Designing a nanobody against the Neisseriaceae protein Smg homolog

Target, the Smg homolog: MRNVVAFLLEHFADVRDIPQPQDLGEMLEDAGFEYDDISDALTCVHLLDELPEINQSSLHRQQPALRVYHIEELEILSTEIRGLLHFLEHSGTINAMQREYIIHALMHLPYDNITLENAKVLALLVLWAHRSELPVLIGDELMSVLHGKSTMQ

Starting nanobody: QVQLQESGGGVVGPGGSLRLACAFSGRSASKLAIAWFRQTPGEERDFVAAISSDGGSTSYGDFVEGRFTITRDNAKNTVNLQMNFLKPEDTADYYCAAIYNIRVRDLILYWGQGTQVTVSS

In silico complex, binder last:
């Protein structure tokens, strides 16, 4: 799905410019993307709408130091994925609602596609969809994932 | 580009059985999951059952209570819904739909035309 998300971010300035699912799916098939990548990406884009809009003031800014994971989440989400989400949230890159989106979307992917790479791709997707600011170094690292290059820093 | 055609609807008595079929065609149709929904007049469509593109995963609405079985035959490009022990409350229009993911049921790509099922004494 990385390649489809990269295409969406490159070709659309705003998530609201993305076509309806049927038209988008046909566009992506005509562009030559693999069906499984289209399926995963469109699922994740659709799930952006399922989370209730939460007024950021209603989050109370009293967030736990660590997110508590349910047993199903611990079985599916690797230590590396949980560490990434902790880092992104405590660095101020994502908020609690965006963290919950990433977890929710990951849980809807095929098991073999619940990866650290796709967690980073979903972080970029939700930040782009919400028009959130990206710190320069974190933004460069996340963007490098979309081009198939990942560096540990 | 995907077309869906339902068949097998009709009238049966309570406790009876029907077998619905959804014929699918078009580019990449065999890669889509297929779901069944039902609708009574004035109500929203209710989820009945879904089956993955390879037939390996199935899901059922709570009201099914083990009475319905969804199956898929990709060689014949069909999905079947075997409905047993039918009740008057099962009376509805039944629609098949093409979806990407059986766990994301509100992301409907294509709808069929529907077939009427009537359960009457």
């Amino acid at each position: 799905m990385r390649n489809v998300v990269a295409f969406l971010l490159e070709h659309f300035a705003d998530v609201r410019d993305i076509p309806q699912p049927q038209d988008l799916g046909e566009m992506l098939e005509d562009a030559g993307f693999e069906y499984d990548d289209i399926s995963d990406a469109l699922t994740c884009v659709h799930l952006l709408d399922e989370l209730p809009e939460i007024n950021q003031s209603s989050l109370h800014r009293q967030q736990p130091a660590l997110r508590v994971y349910h047993i199903e989440e611990l079985e599916i989400l690797s230590t590396e994925i949980r560490g990434l989400l902790h880092f992104l949230e405590h660095s101020g890159t994502i908020n609690a609602m965006q963290r919950e989106y990433i977890i929710h979307a990951l849980m809807h992917l095929p098991y073999d596609n619940i990866t650290l790479e796709n967690a980073k791709v979903l972080a970029l997707l939700v930040l782009w969809a919400h028009r959130s600011e990206l710190p320069v170094l974190i933004g460069d690292e996340l963007m490098s994932v979309l081009h198939g290059k990942s560096t540990m820093q | 580009q995907v077309q869906l055609q339902e068949s097998g609807g009709g009238v049966v008595g309570p406790g009876g059985s029907l077998r619905l079929a959804c014929a699918f065609s078009g580019r990449s149709a065999s890669k889509l999951a297929i779901a069944w929904f039902r609708q009574t007049p004035g109500e929203e469509r209710d989820f009945v059952a879904a089956i993955s593109s390879d037939g390996g995963s199935t899901s059922y609405g709570d009201f099914v209570e083990g009475r319905f079985t969804i199956t898929r035959d990709n060689a014949k490009n069909t999905v079947n819904l075997q409905m047993n022990f039918l009740k008057p409350e099962d009376t509805a229009d039944y629609y098949c739909a093409a979806i990407y993911n059986i766990r994301v049921r509100d992301l409907i790509l294509y709808w069929g035309q529907g077939t009427q099922v009537t359960v009457s004494s």

All structures and outcomes here were computed, and none was confirmed by experiment.

1. R105P replaced the nanobody's Arg105 (numbering is sequential along each chain), a CDR3 residue with no consistent target contact. Predicted binding after R105P improved, and this mutant became the running best. Pro105 made no lasting contact either, so the contacts did not explain the gain, though proline may have stiffened the loop in a useful shape.

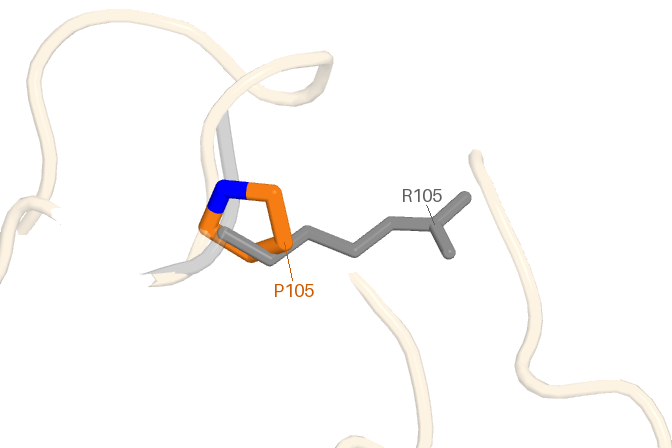
R105P, with the old side chain gray, the new one orange, and no target residue (blue in other close-ups) near enough to draw. Here and below, any dashes link polar atoms that lie close in one sampled model; some don't hold up in repeat predictions, and the text doesn't count them.

2. Y100W enlarged CDR3's Tyr100, which lay against the target's Tyr35, Ile38, Ser39 and Leu42. It was expected to weaken binding greatly and was dropped. Trp100 kept those partners and added the target's Gly25 and backbone hydrogen bonds, but the nanobody's Asp106 stopped packing against target His46. The larger ring may have displaced the rest of the loop.

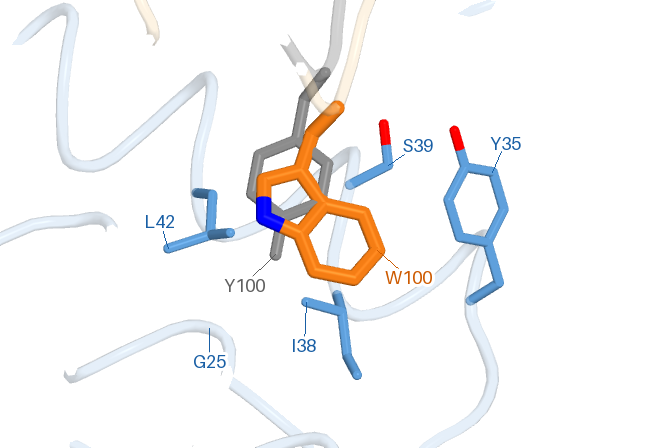
Y100W with target Gly25, Tyr35, Ile38, Ser39 and Leu42.

3. V104L lengthened CDR3's Val104, which touched the target's Thr43 and His108. The model indicated severely impaired binding, so valine stayed. The mutant could not be placed reliably on the target, leaving no contacts to explain the loss.

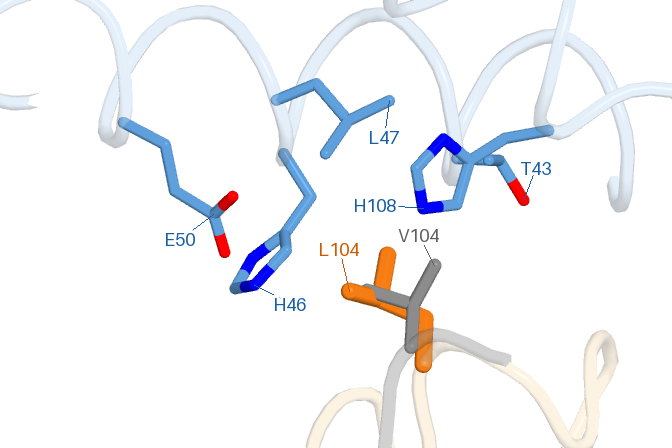
V104L with target Thr43, His46, Leu47, Glu50 and His108.

4. Y100L/V104Y changed both Tyr100, on the target's Tyr35 to Leu42 stretch, and Val104, beside its Thr43 and His108. Predicted binding fell sharply, and neither replacement was kept. The nanobody shifted: Leu100 met target Pro21 but lost Tyr35 and Ile38, while Tyr104 hydrogen-bonded to target Glu50 and His108. The nanobody's Ser28, Lys31 and Asn101 also lost contacts, suggesting that the new interactions cost it its original fit.

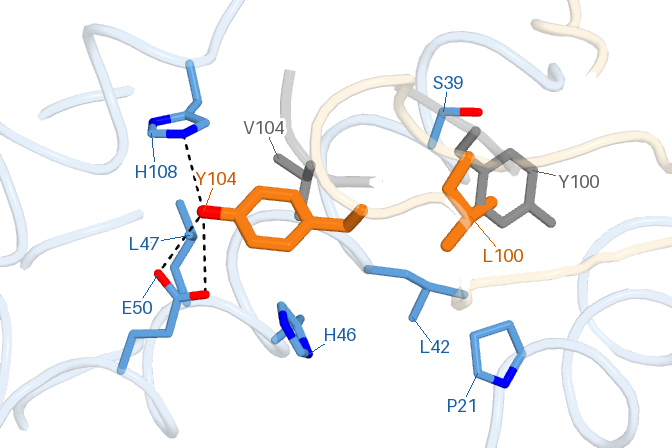
Y100L/V104Y with target Pro21, Ser39, Leu42, His46, Leu47, Glu50 and His108.

5. S28K put a positive charge in place of CDR1's Ser28, which hydrogen-bonded to target Glu29. It was expected to weaken binding and was discarded. Lys28 did form a salt bridge with Glu29, but that may not have repaid the cost of desolvating and ordering a long, charged side chain.

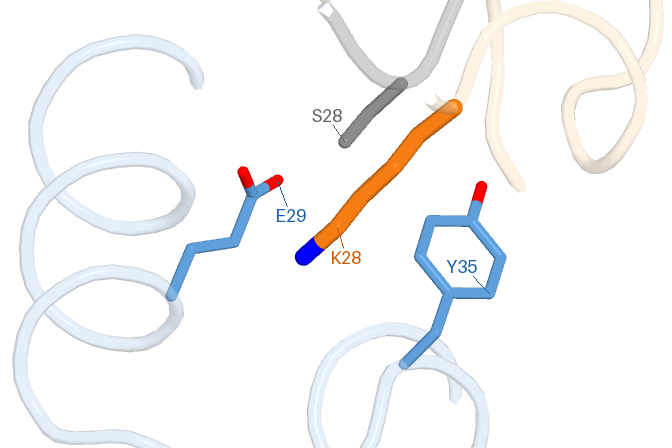
S28K with target Glu29 and Tyr35.

6. Y110S removed a CDR3 ring that rested on target Gln22 and hydrogen-bonded to Glu26. The model indicated improved binding, and Y110S joined R105P in the running best. Ser110 had no persistent partner, but the nanobody's Lys31 gained a salt bridge to target Asp36, and its Tyr100 a backbone hydrogen bond to Ser39. Although its Ser28, Asp106 and Leu109 lost contacts, the nanobody may have settled more comfortably without the ring.

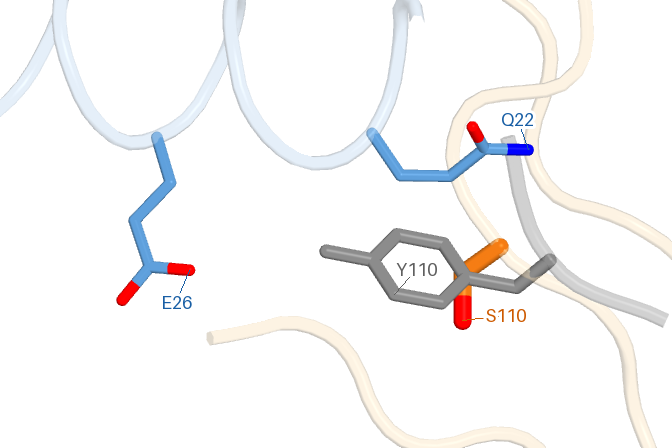
Y110S with target Gln22 and Glu26.

7. Y100W came up again, now that Tyr100 had a backbone hydrogen bond to target Ser39 alongside its packing. Predicted binding was greatly reduced, and tyrosine stayed. Trp100 again reached target Gly25, while the nanobody's Val104 left target His108 and its Asp106 lost the hydrogen bond to His46. As before, the extra bulk appeared to unsettle residues further along CDR3.

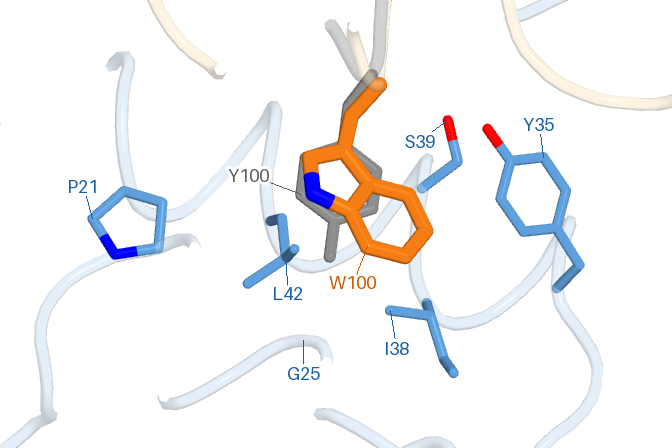
Y100W with target Pro21, Gly25, Tyr35, Ile38, Ser39 and Leu42.

8. Y100W/I108V paired the same replacement with a trim of CDR3's Ile108, whose backbone hydrogen-bonded to target Gln22. The pair was expected to weaken binding greatly and was dropped. Val108 only grazed target Pro21 and Gln22, and the neighboring Leu109 took over the backbone bond. The losses at the target's histidines recurred, so tryptophan was the likely cause.

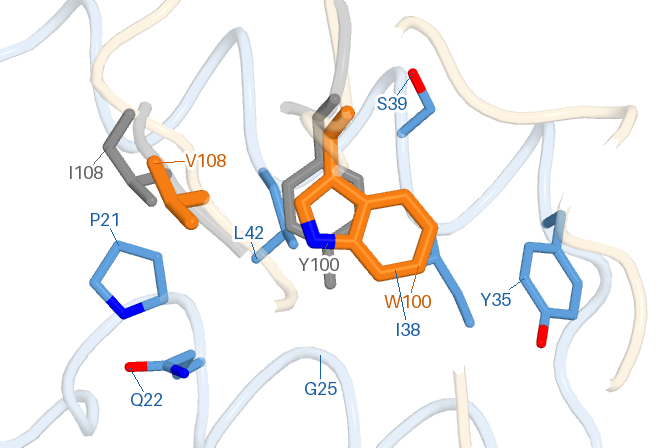
Y100W/I108V with target Pro21, Gln22, Gly25, Tyr35, Ile38, Ser39 and Leu42.

9. L32F/L109A changed CDR1's Leu32, which leaned on target Tyr35, and CDR3's Leu109, which brushed Gln22 and Tyr35. Predicted binding improved, and both replacements entered the running best. Phe32 stayed against Tyr35, and Ala109 hardly reached Gln22. The nanobody's Gln1 gained packing against target Glu26 and its Asn101 a hydrogen bond to Thr43, while its Lys31 traded the salt bridge for a backbone bond to Tyr35. Aromatic packing or reduced crowding could have helped, but neither replacement was tested alone.

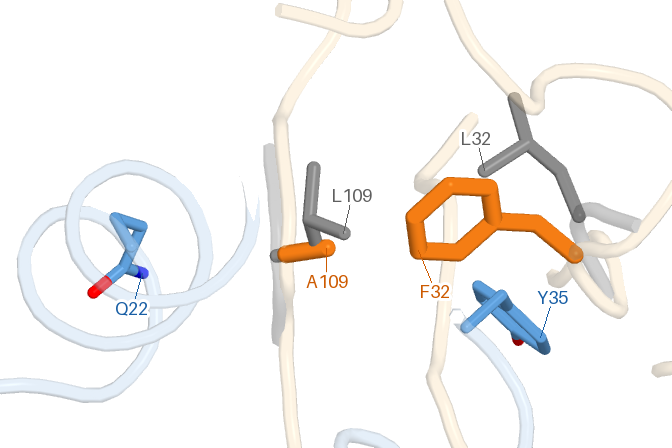
L32F/L109A with target Gln22 and Tyr35.

10. N101D put an acid in place of CDR3's Asn101, which hydrogen-bonded to target Thr43 and the His108 backbone. The model indicated impaired binding, so asparagine stayed. Asp101 barely reached either partner, and the backbone bonds of the nanobody's Tyr100 and Ile108 also disappeared. The site probably needed the amide's hydrogen-bond donor, which aspartate lacks.

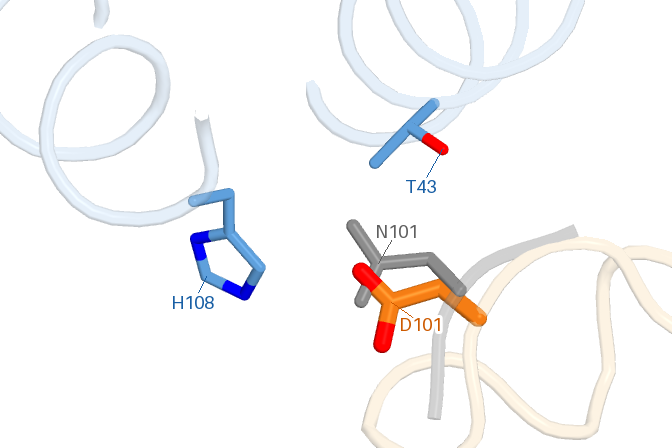
N101D with target Thr43 and His108.

11. L107Y/A109K enlarged two CDR3 residues: Leu107, nestled among target Pro21, Leu42, Thr43 and His46, and Ala109, which skimmed Gln22. It was expected to weaken binding drastically and was discarded. No dependable arrangement of the complex emerged. Tyrosine may have overfilled leucine's site, but its effect could not be separated from lysine's.

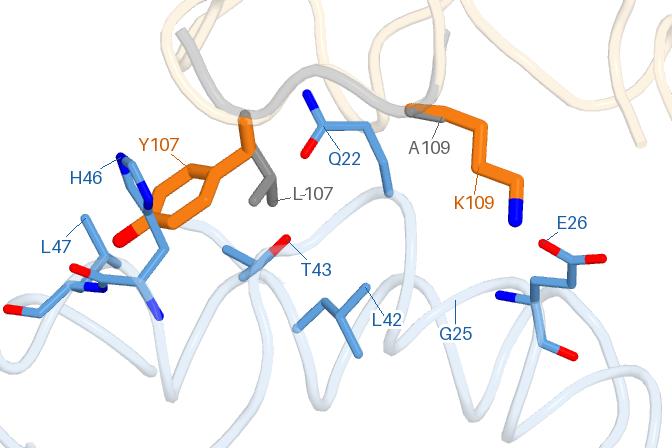
L107Y/A109K laid onto the earlier pose, with target Gln22, Gly25, Glu26, Leu42, Thr43, His46 and Leu47.

12. L107T made Leu107 smaller and more polar where it met target Pro21, Leu42, Thr43 and His46. The model indicated severely impaired binding, and leucine stayed. Thr107 held only His46, and the nanobody's Asp106 and Ile108 lost their hydrogen bonds. Gains at its Tyr100 and Val104 apparently could not make up for the missing hydrophobic packing.

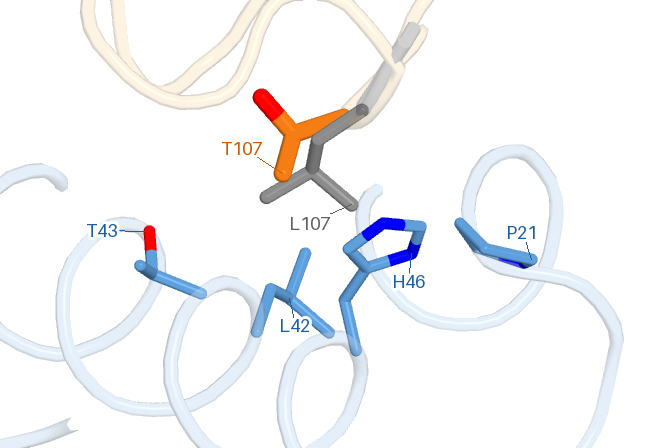
L107T with target Pro21, Leu42, Thr43 and His46.

13. N101R/I108Q replaced CDR3's Asn101, hydrogen-bonded to target Thr43 and His108, and Ile108, linked through its backbone to Gln22. Predicted binding dropped steeply, and neither replacement was kept. The model found no trustworthy placement for this mutant. Arginine may have been too long for asparagine's site, though glutamine could also have contributed.

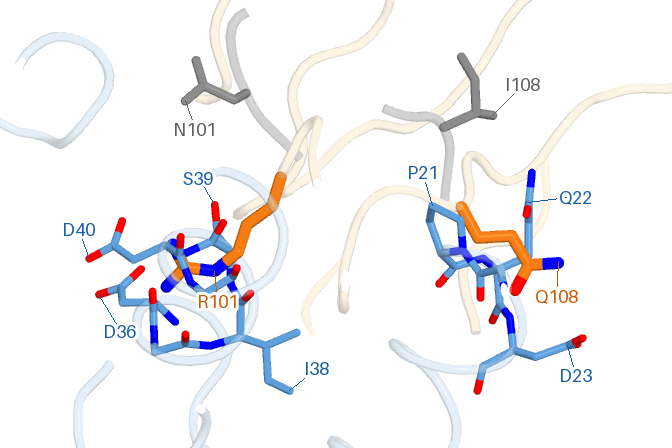
N101R/I108Q laid onto the earlier pose, with target Gln20 to Asp23 and Asp36 to Ala41.

14. S28L put a hydrophobic side chain at CDR1's Ser28, by then only glancing off target Glu29 and Tyr35. It was expected to leave binding about as it was, so the running best stood. Leu28 packed against both residues, but the nanobody's Gln1 lost its packing against target Glu26, perhaps cancelling the gain.

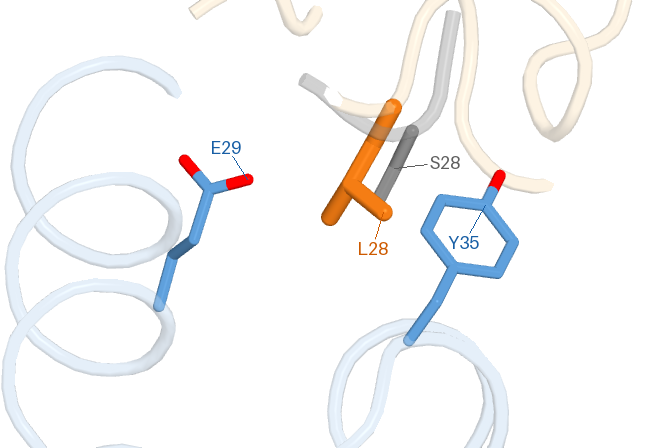
S28L with target Glu29 and Tyr35.

15. S28T added a methyl group to the same serine, at the fringe of target Glu29 and Tyr35. The model indicated essentially unaltered binding, and serine stayed. Thr28 scarcely touched Glu29, probably too little to matter.

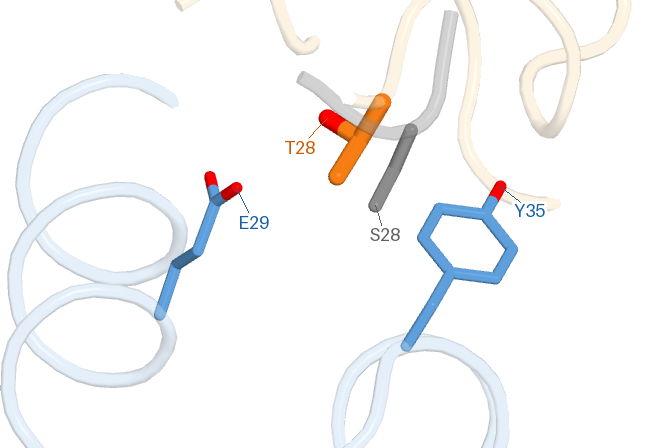
S28T with target Glu29 and Tyr35.

16. R103H shortened CDR3's Arg103, which hydrogen-bonded to the target's Met107 backbone and lay against His108. Predicted binding was about unchanged, and the mutant was not adopted. His103 made only faint contact with His108, suggesting that arginine's interactions brought little net benefit.

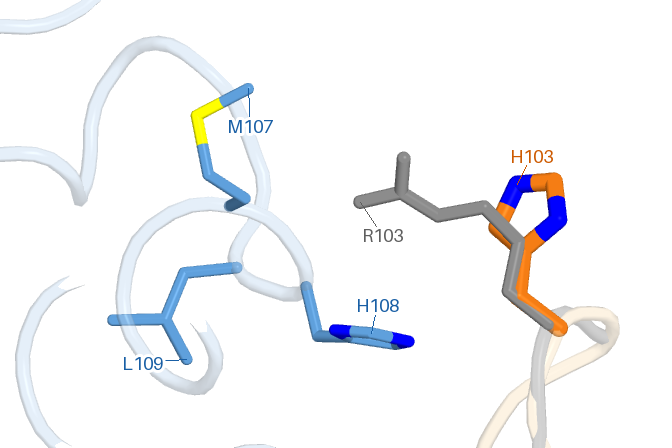
R103H with target Met107, His108 and Leu109.

17. V104Y, this time alone, replaced the CDR3 valine that now rested on target His46. It was expected to weaken binding and was dropped. Tyr104 spread across target Thr43, His46, Leu47 and His108 and hydrogen-bonded to His108, but the nanobody's Asn101, Arg103 and Asp106 lost hydrogen bonds. Together with V104L, this suggested that a larger side chain here disturbed the loop's fit.

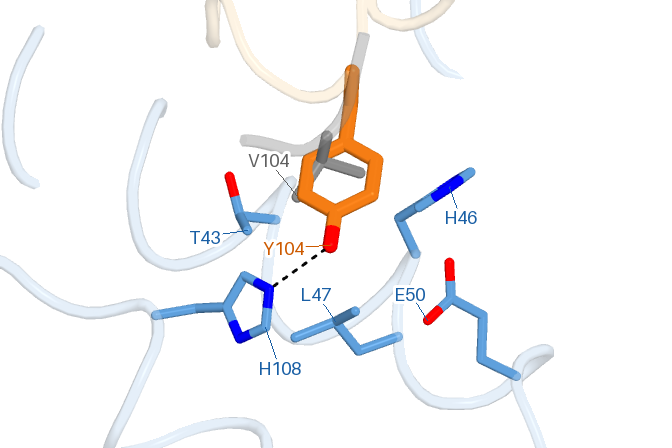
V104Y with target Thr43, His46, Leu47, Glu50 and His108.

The best design overall carried L32F/R105P/L109A/Y110S. It was predicted to bind far better than the starting nanobody, with a confidently modelled interface.

Final sequence: QVQLQESGGGVVGPGGSLRLACAFSGRSASKFAIAWFRQTPGEERDFVAAISSDGGSTSYGDFVEGRFTITRDNAKNTVNLQMNFLKPEDTADYYCAAIYNIRVPDLIASWGQGTQVTVSS

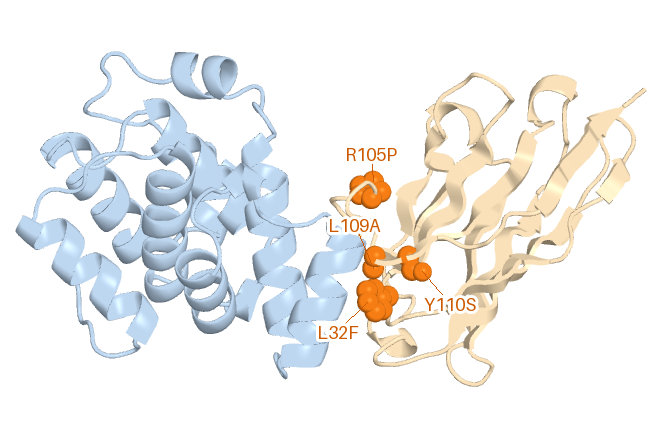
The final complex, with the target pale blue, the nanobody pale orange and the side chains that differ from the start as orange spheres.

The predictions favored a CDR3 closely fitted to the target's helices. Its core was Tyr100, an aromatic ring against target Tyr35, Ile38, Ser39 and Leu42, and Leu107, a medium-sized hydrophobic side chain against Pro21, Leu42, Thr43 and His46. Between them, the model preferred the neutral amide of Asn101 and the compact Val104, and loss of Asp106's hydrogen bond to target His46 repeatedly accompanied poorer results. In CDR1, Lys31 and Phe32 covered target Tyr35, while Arg27, never varied, paired with Glu29 and Asp30.

Around that core, the predictions favored proline at nanobody position 105, a small serine at 110, and Phe32 together with Ala109. Position 28 tolerated the uncharged replacements tried, and 103 tolerated histidine. The model argued against tryptophan at 100, charge at 101, extra bulk at 104, threonine at 107 and lysine at 28. Extra contacts from a larger side chain did not pay when the rest of CDR3 lost its hold.